# A helical minibinder on a strand-and-loop surface of Tse2

The binder covers a patch of strands and loops on its target, a Tse2 ADP-ribosyltransferase toxin domain-containing protein from Burkholderiales. The patch combines exposed nonpolar side chains with charged residues and a short turn between strands.

Target sequence: MRALYDSTVETNREGVVPADEKYLYIEEGDFLRLDLYRFGNSTSSRLDHVRPFKDVMVAMSNGVRIIVANRNGISLTSKYDPKKRGVWRIPRDTRLPAGLLLIKDLRPGHEGHYMLAPSSSMPFAKFIGLLQELAMYCQKVS

Starting binder, 86 residues: QSLEEQLDNILDAIEYALDAIEETDNERLLRAIYRFLRQGEKEAKKILKRVRNQRVRRRFERRLQRIVRNGLRRLKKWMEELRRRQ

The two are predicted to dock like this:
Amino acid sequence: MRALYDSTVETNREGVVPADEKYLYIEEGDFLRLDLYRFGNSTSSRLDHVRPFKDVMVAMSNGVRIIVANRNGISLTSKYDPKKRGVWRIPRDTRLPAGLLLIKDLRPGHEGHYMLAPSSSMPFAKFIGLLQELAMYCQKVS
Amino acid sequence: QSLEEQLDNILDAIEYALDAIEETDNERLLRAIYRFLRQGEKEAKKILKRVRNQRVRRRFERRLQRIVRNGLRRLKKWMEELRRRQ
Repeated sequence: MRALYDSTVETNREGVVPADEKYLYIEEGDFLRLDLYRFGNSTSSRLDHVRPFKDVMVAMSNGVRIIVANRNGISLTSKYDPKKRGVWRIPRDTRLPAGLLLIKDLRPGHEGHYMLAPSSSMPFAKFIGLLQELAMYCQKVS
Repeated sequence: QSLEEQLDNILDAIEYALDAIEETDNERLLRAIYRFLRQGEKEAKKILKRVRNQRVRRRFERRLQRIVRNGLRRLKKWMEELRRRQ
């Protein structure tokens, strides 16, 4: 199925939030207000499995890969499905490492979707390190 | 950080980005990947000019050429495929 919905805005088709639609994403501050779930595997939350141009936008600057702070990030869900395996929980009240933002996706059809995004543009490796710090708090629940 | 490590990092970053090509149905995303490929190529070429060892420089030049050629071919092929599906 083709991604029709993003074609009407300059950056939407590339997985970025356009300026006109910023009300669809609300930053939730620097700690979790509810349990959030990540689909990983039996041994890892895969919180740090970040895919350029699938999860986030990247640019090259002076030979260094830069993650773009444009409110894209890796996906989390507030919806727990007990039938799914490899599910990892980030507990309520977990503080985010400085440099990460939690964004709530308010788009219709994306109920319960959240994203961990960079708070500012930064080296890609730094962003991965922040996610690895956060992953230490993840708990396998299925 | 050595020049070789910088080159390895740039070339690896390009290859990793190319993994997104066939997983998208978004022409603007393909154009963004193309721009990243060209920027990475440009940065790699700047570093290659500073590599004094001719054998090392030639090895990285060949690797860069293969990555760019493969990436451009895949981008063109997938763009044509997306247009055919429409």

The target's strands contribute V58, A59, M60, S61 and R65, and the turn contributes N62 and G63. One loop carries V50, P52, F53, K54 and M57, and another carries E14 and V16. At the start, binder helix 1 runs from I10, against target G63, to E23, which forms a salt bridge with target K54. Binder helix 2 reaches from target E14 to N62, and both helices contact target F53.

All structures here are computed, and every outcome rests on a score for the predicted interface that no experiment has confirmed. Each design makes one mutation in the baseline, the best design so far, and is compared with it. Mutations always refer to the binder.

## The start of helix 2 and the preceding loop

L29F, early in helix 2, is predicted to bind more weakly than the starting design. The leucine rests against target E14 and F53, whereas the phenylalanine meets V16, F53 and M57 with the binder repositioned. The ring finds nonpolar partners, but accommodating it may compromise the fit elsewhere.

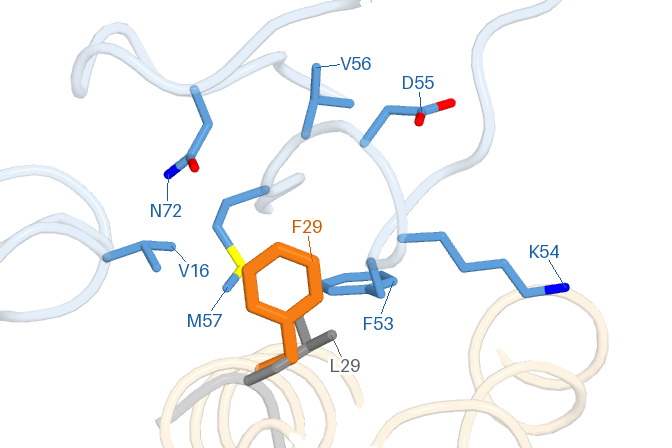
L29F near target V16, F53 and M57, with the old binder laid onto the new pose, the old side chain gray, the new one orange and target residues blue. Only one of the repeated predictions is pictured each time, with dashes for its possible hydrogen bonds; the text goes by what most predictions agree on, which may be fewer bonds.

N26W, in the loop before helix 2, is predicted to impair binding severely. The asparagine only grazes target E14, yet with tryptophan the binder cannot be placed reliably. So slight a contact does not explain so large an effect.

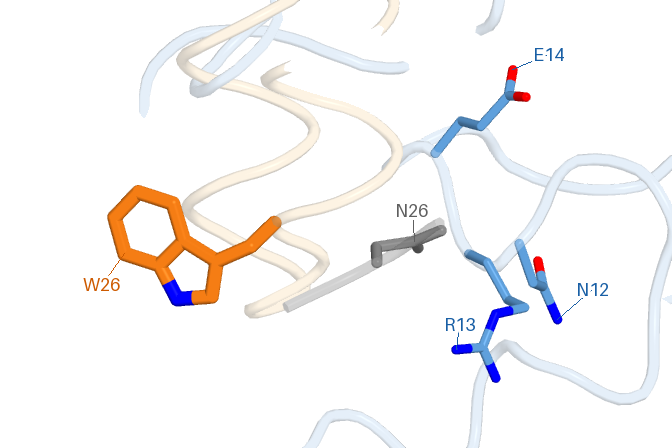
N26W laid onto the earlier pose, beside target N12, R13 and E14.

L29D is inferior by the score. The binder moves, and the leucine's packing against target E14 and F53 gives way to a marginal contact with M57. A short, charged side chain is probably a poor cover for the aromatic ring of F53.

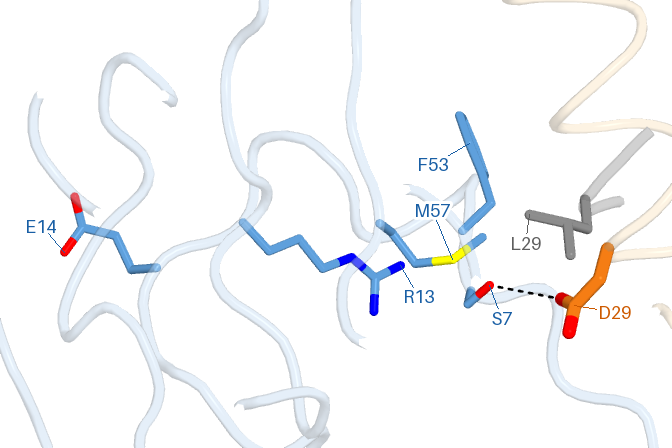
L29D with target E14, F53 and M57.

N26L is predicted to destabilize the complex greatly. As with tryptophan, replacing a residue that scarcely reaches target E14 leaves no dependable binding arrangement. Asparagine often supports turns and caps helices, so both hydrophobic replacements may disturb the binder's own loop.

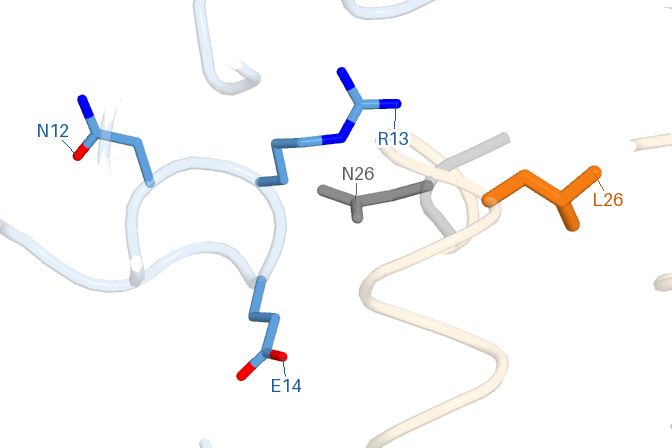
N26L superimposed on the earlier pose, near target N12, R13 and E14.

## Helix 2 across F53, the strands and the turn

G40F, farther along helix 2, is predicted to be highly damaging. The glycine lies just within reach of target M60, and the phenylalanine variant has no well-defined position on the target. Having no side chain here may be what lets the helix approach the strand.

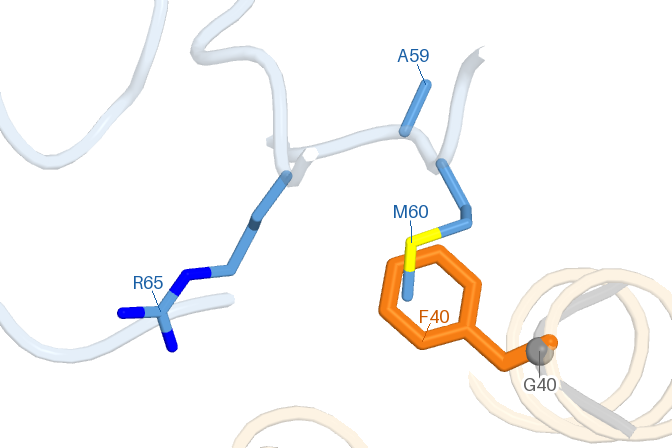
G40F laid onto the earlier pose, with target A59, M60 and R65.

L29I is predicted to bind much more tightly and becomes the baseline. Where leucine touched target E14 and F53, isoleucine contacts F53 alone, and the binder settles differently. Set beside phenylalanine and aspartate, this suggests a preference for a medium-sized aliphatic residue, with branching near the backbone perhaps fitting better than leucine's shape.

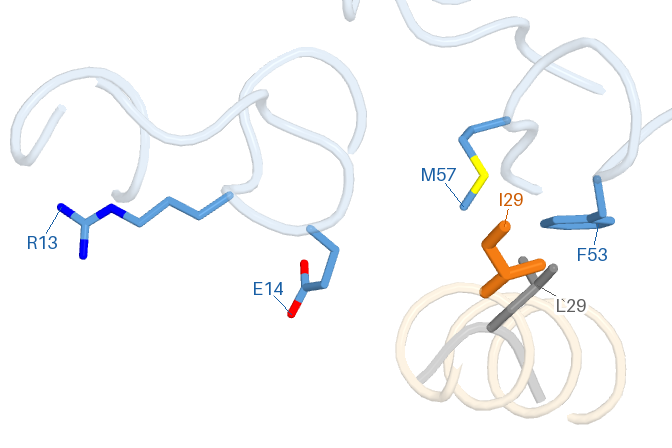
L29I beside target E14, F53 and M57.

With F36Q, in the middle of helix 2, the design is far inferior by the score. The phenylalanine spans target F53, V58, A59, M60 and R65, linking the loop to the strands, while glutamine yields no reliable complex. A flexible amide presumably cannot replace that broad nonpolar surface.

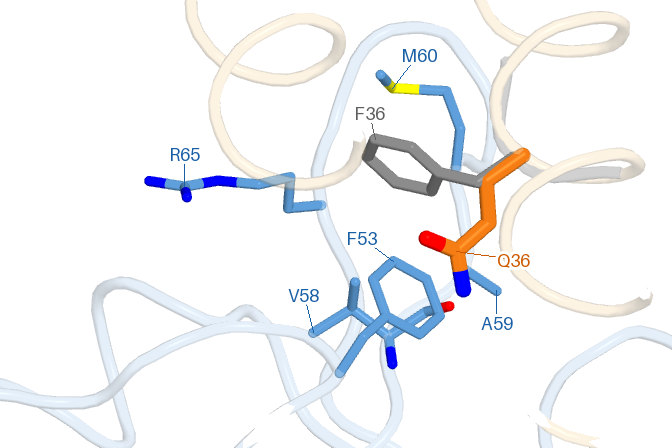
F36Q overlaid on the earlier pose, among target F53, V58, A59, M60 and R65.

R28V is predicted to be tolerated, with no real gain, and is not kept. In this baseline the arginine merely brushes target P18, and valine has no consistent target partner. Although the binder shifts, this side chain seems to contribute little.

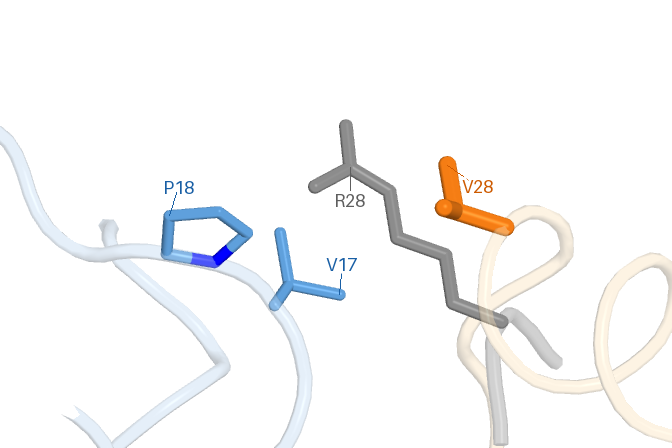
R28V near target V17 and P18.

E43D, at the other end of the contact face of helix 2, is predicted to stabilize the complex and is carried forward with L29I. Both acids lie against target N62 and G63 and hydrogen-bond to their backbone. The binder adjusts, and its Y16 loses a hydrogen bond to the backbone of target V50. The shorter acid may hold the turn at less cost in flexibility, though the contacts alone do not account for the gain.

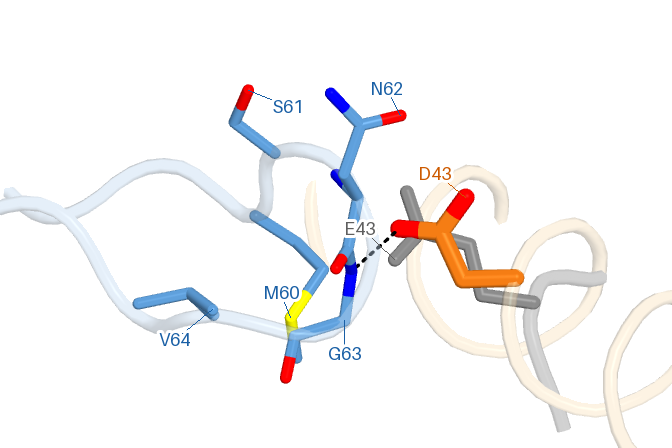
E43D at target S61, N62 and G63.

G40Y is predicted to bind far more weakly. In place of glycine's faint contact with target M60, tyrosine leaves the binder's placement uncertain. The parallel with phenylalanine suggests too little room for a ring, with or without a hydroxyl.

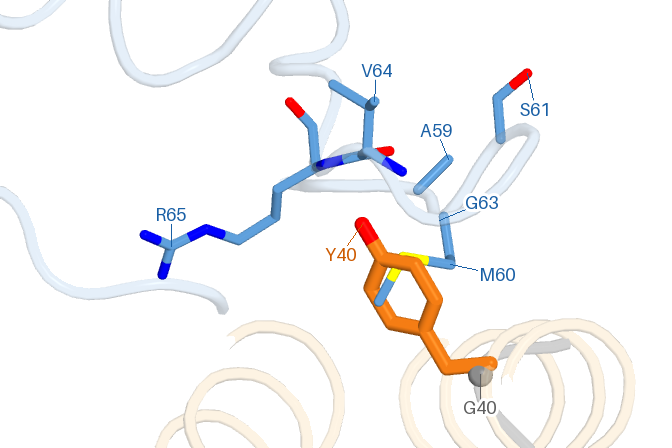
G40Y laid onto the earlier pose, facing target M60, S61 and R65.

A32V, on helix 2, is predicted to impair binding. Valine contacts target F53 just as alanine does, but binder A20 on helix 1 loses its packing against target K54. The added bulk may prop the neighbouring helix away from the loop.

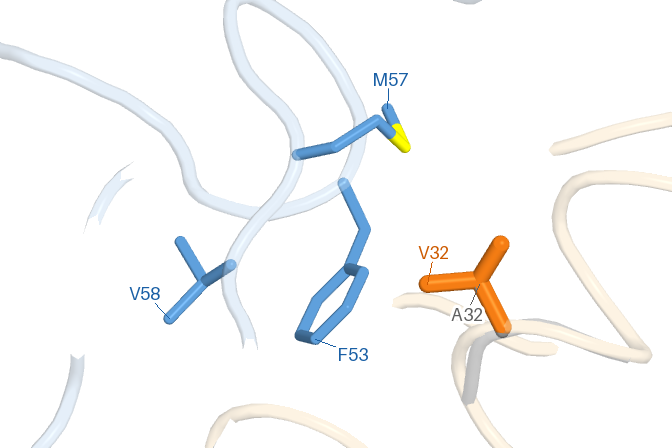
A32V with target F53, M57 and V58, the old binder laid onto the new pose.

D43W is greatly inferior by the score. Tryptophan still lies against target N62 and G63 in an altered pose, but the aspartate's hydrogen bonds to their backbone are gone. The turn appears to favor a compact hydrogen-bond acceptor over a large contact surface.

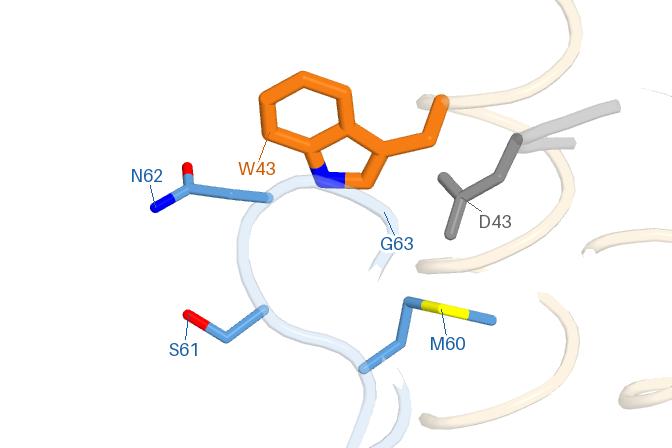
D43W beside target M60, N62 and G63.

## The flanks of the interface and the surroundings of F53

Y16F, on helix 1, scores about level with the baseline and is not retained. Either ring rests on target P52, although the binder moves. The tyrosine's hydrogen bond to target V50 is already absent from this baseline, which may be why its hydroxyl is dispensable.

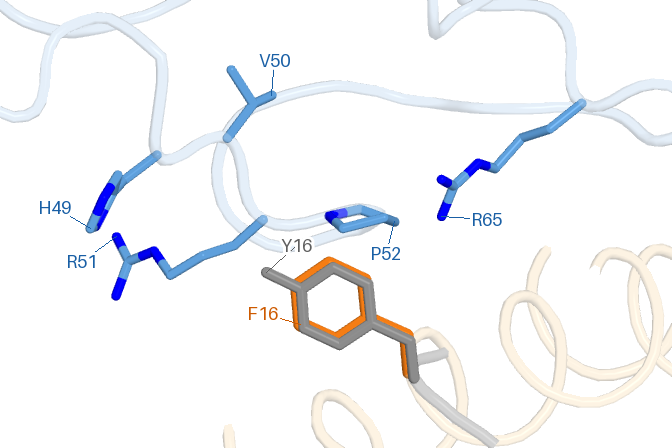
Y16F with target V50, P52 and R65.

R28Q leaves predicted binding essentially unchanged, so the baseline stands. The arginine, which now leans on target R13, is replaced by a glutamine that skims G15 and V17. As the binder shifts, its I29 also gives up a contact that it makes with target V16 in this baseline. Like R28V, the result points to a permissive position at the rim.

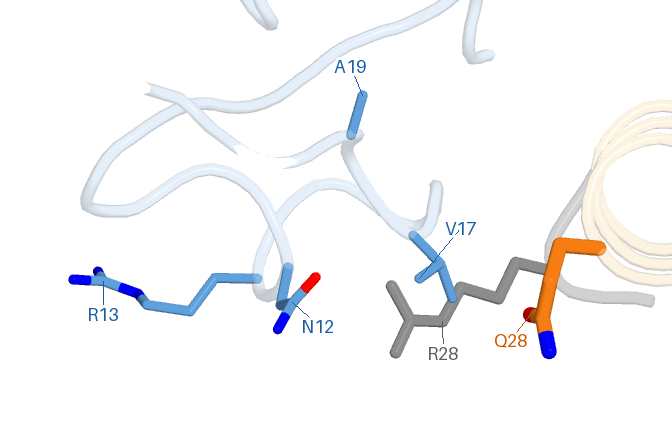
R28Q near target R13 and V17.

Y16E is predicted to improve binding and joins L29I and E43D in the baseline. Glutamate preserves the contact with target P52 and adds a salt bridge to target R65, while the pose changes and binder I29 parts from target V16. Since phenylalanine made no appreciable difference, the charge pair is a likelier source of the gain than removal of the hydroxyl.

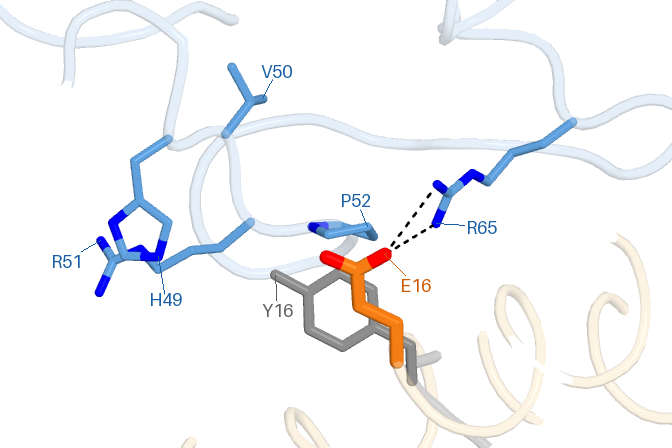
Y16E alongside target P52 and R65.

A17L, the next position on helix 1, is predicted to destabilize the complex substantially. Leucine keeps alanine's contact with target F53, but binder A20 and A32 both lose that ring, and A20 also separates from target K54. The larger side chain probably acts as a wedge, maintaining its own contact at the expense of its neighbours.

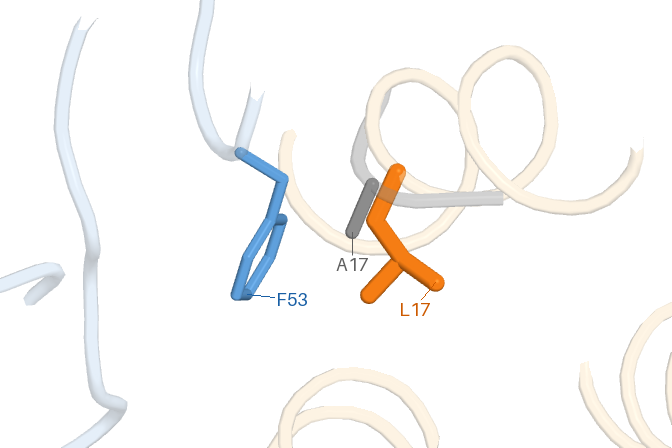
A17L against target F53, with the old binder laid onto the new pose.

F36Y, on helix 2, is predicted to be neutral and is not adopted. Despite some movement of the binder, tyrosine covers the same target residues as phenylalanine: F53, V58, A59, M60 and R65. The contrast with glutamine suggests that the aromatic ring is what matters.

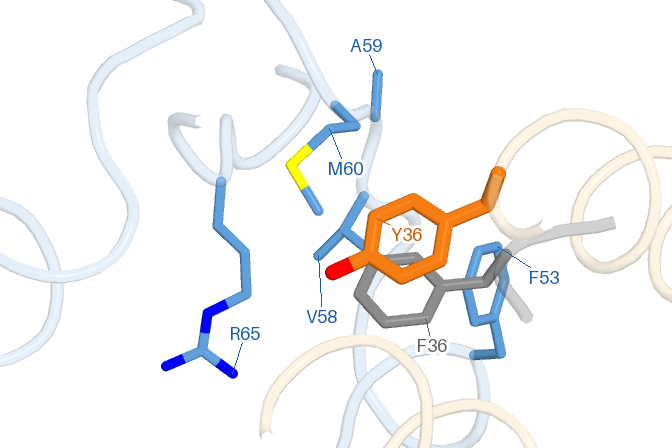
F36Y among target F53, V58, A59, M60 and R65.

## What the surface asks of a binder

The best design overall is Y16E+L29I+E43D. It is far superior to the start by the score, and its interface is predicted with confidence.

Final sequence: QSLEEQLDNILDAIEEALDAIEETDNERILRAIYRFLRQGEKDAKKILKRVRNQRVRRRFERRLQRIVRNGLRRLKKWMEELRRRQ

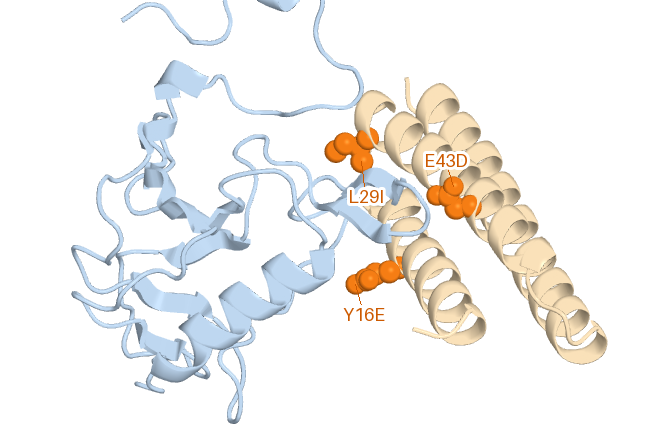
The final complex, with the target pale blue, the binder pale orange and the side chains of Y16E+L29I+E43D as orange spheres.

The predictions favor a closely fitted nonpolar seat for target F53, built from binder A17, A20, I29, A32, I33 and F36. Position 36 calls for an aromatic ring, phenylalanine or tyrosine, that also spreads over the strands. Isoleucine is the preferred residue among those tried at 29, and alanine is preferred to the larger residues tried at 17 and 32.

Around this core, the predictions favor acidic side chains: glutamate at 16 to pair with target R65, and aspartate at 43 to hydrogen-bond to the backbone of target N62 and G63. Binder E23 and R35 form modelled salt bridges with target K54 and E14, respectively, although no mutation tests their value. Position 28 accepts arginine, valine or glutamine about equally.

The changes to avoid, by the same predictions, are aromatic rings in place of binder G40, large hydrophobic residues in place of N26, tryptophan at 43, loss of the ring at 36, and added bulk at 17, 29 or 32. Aspartate is also disfavored at 29, so the acids belong at the polar edges of the site, with the seat for target F53 kept compact and nonpolar.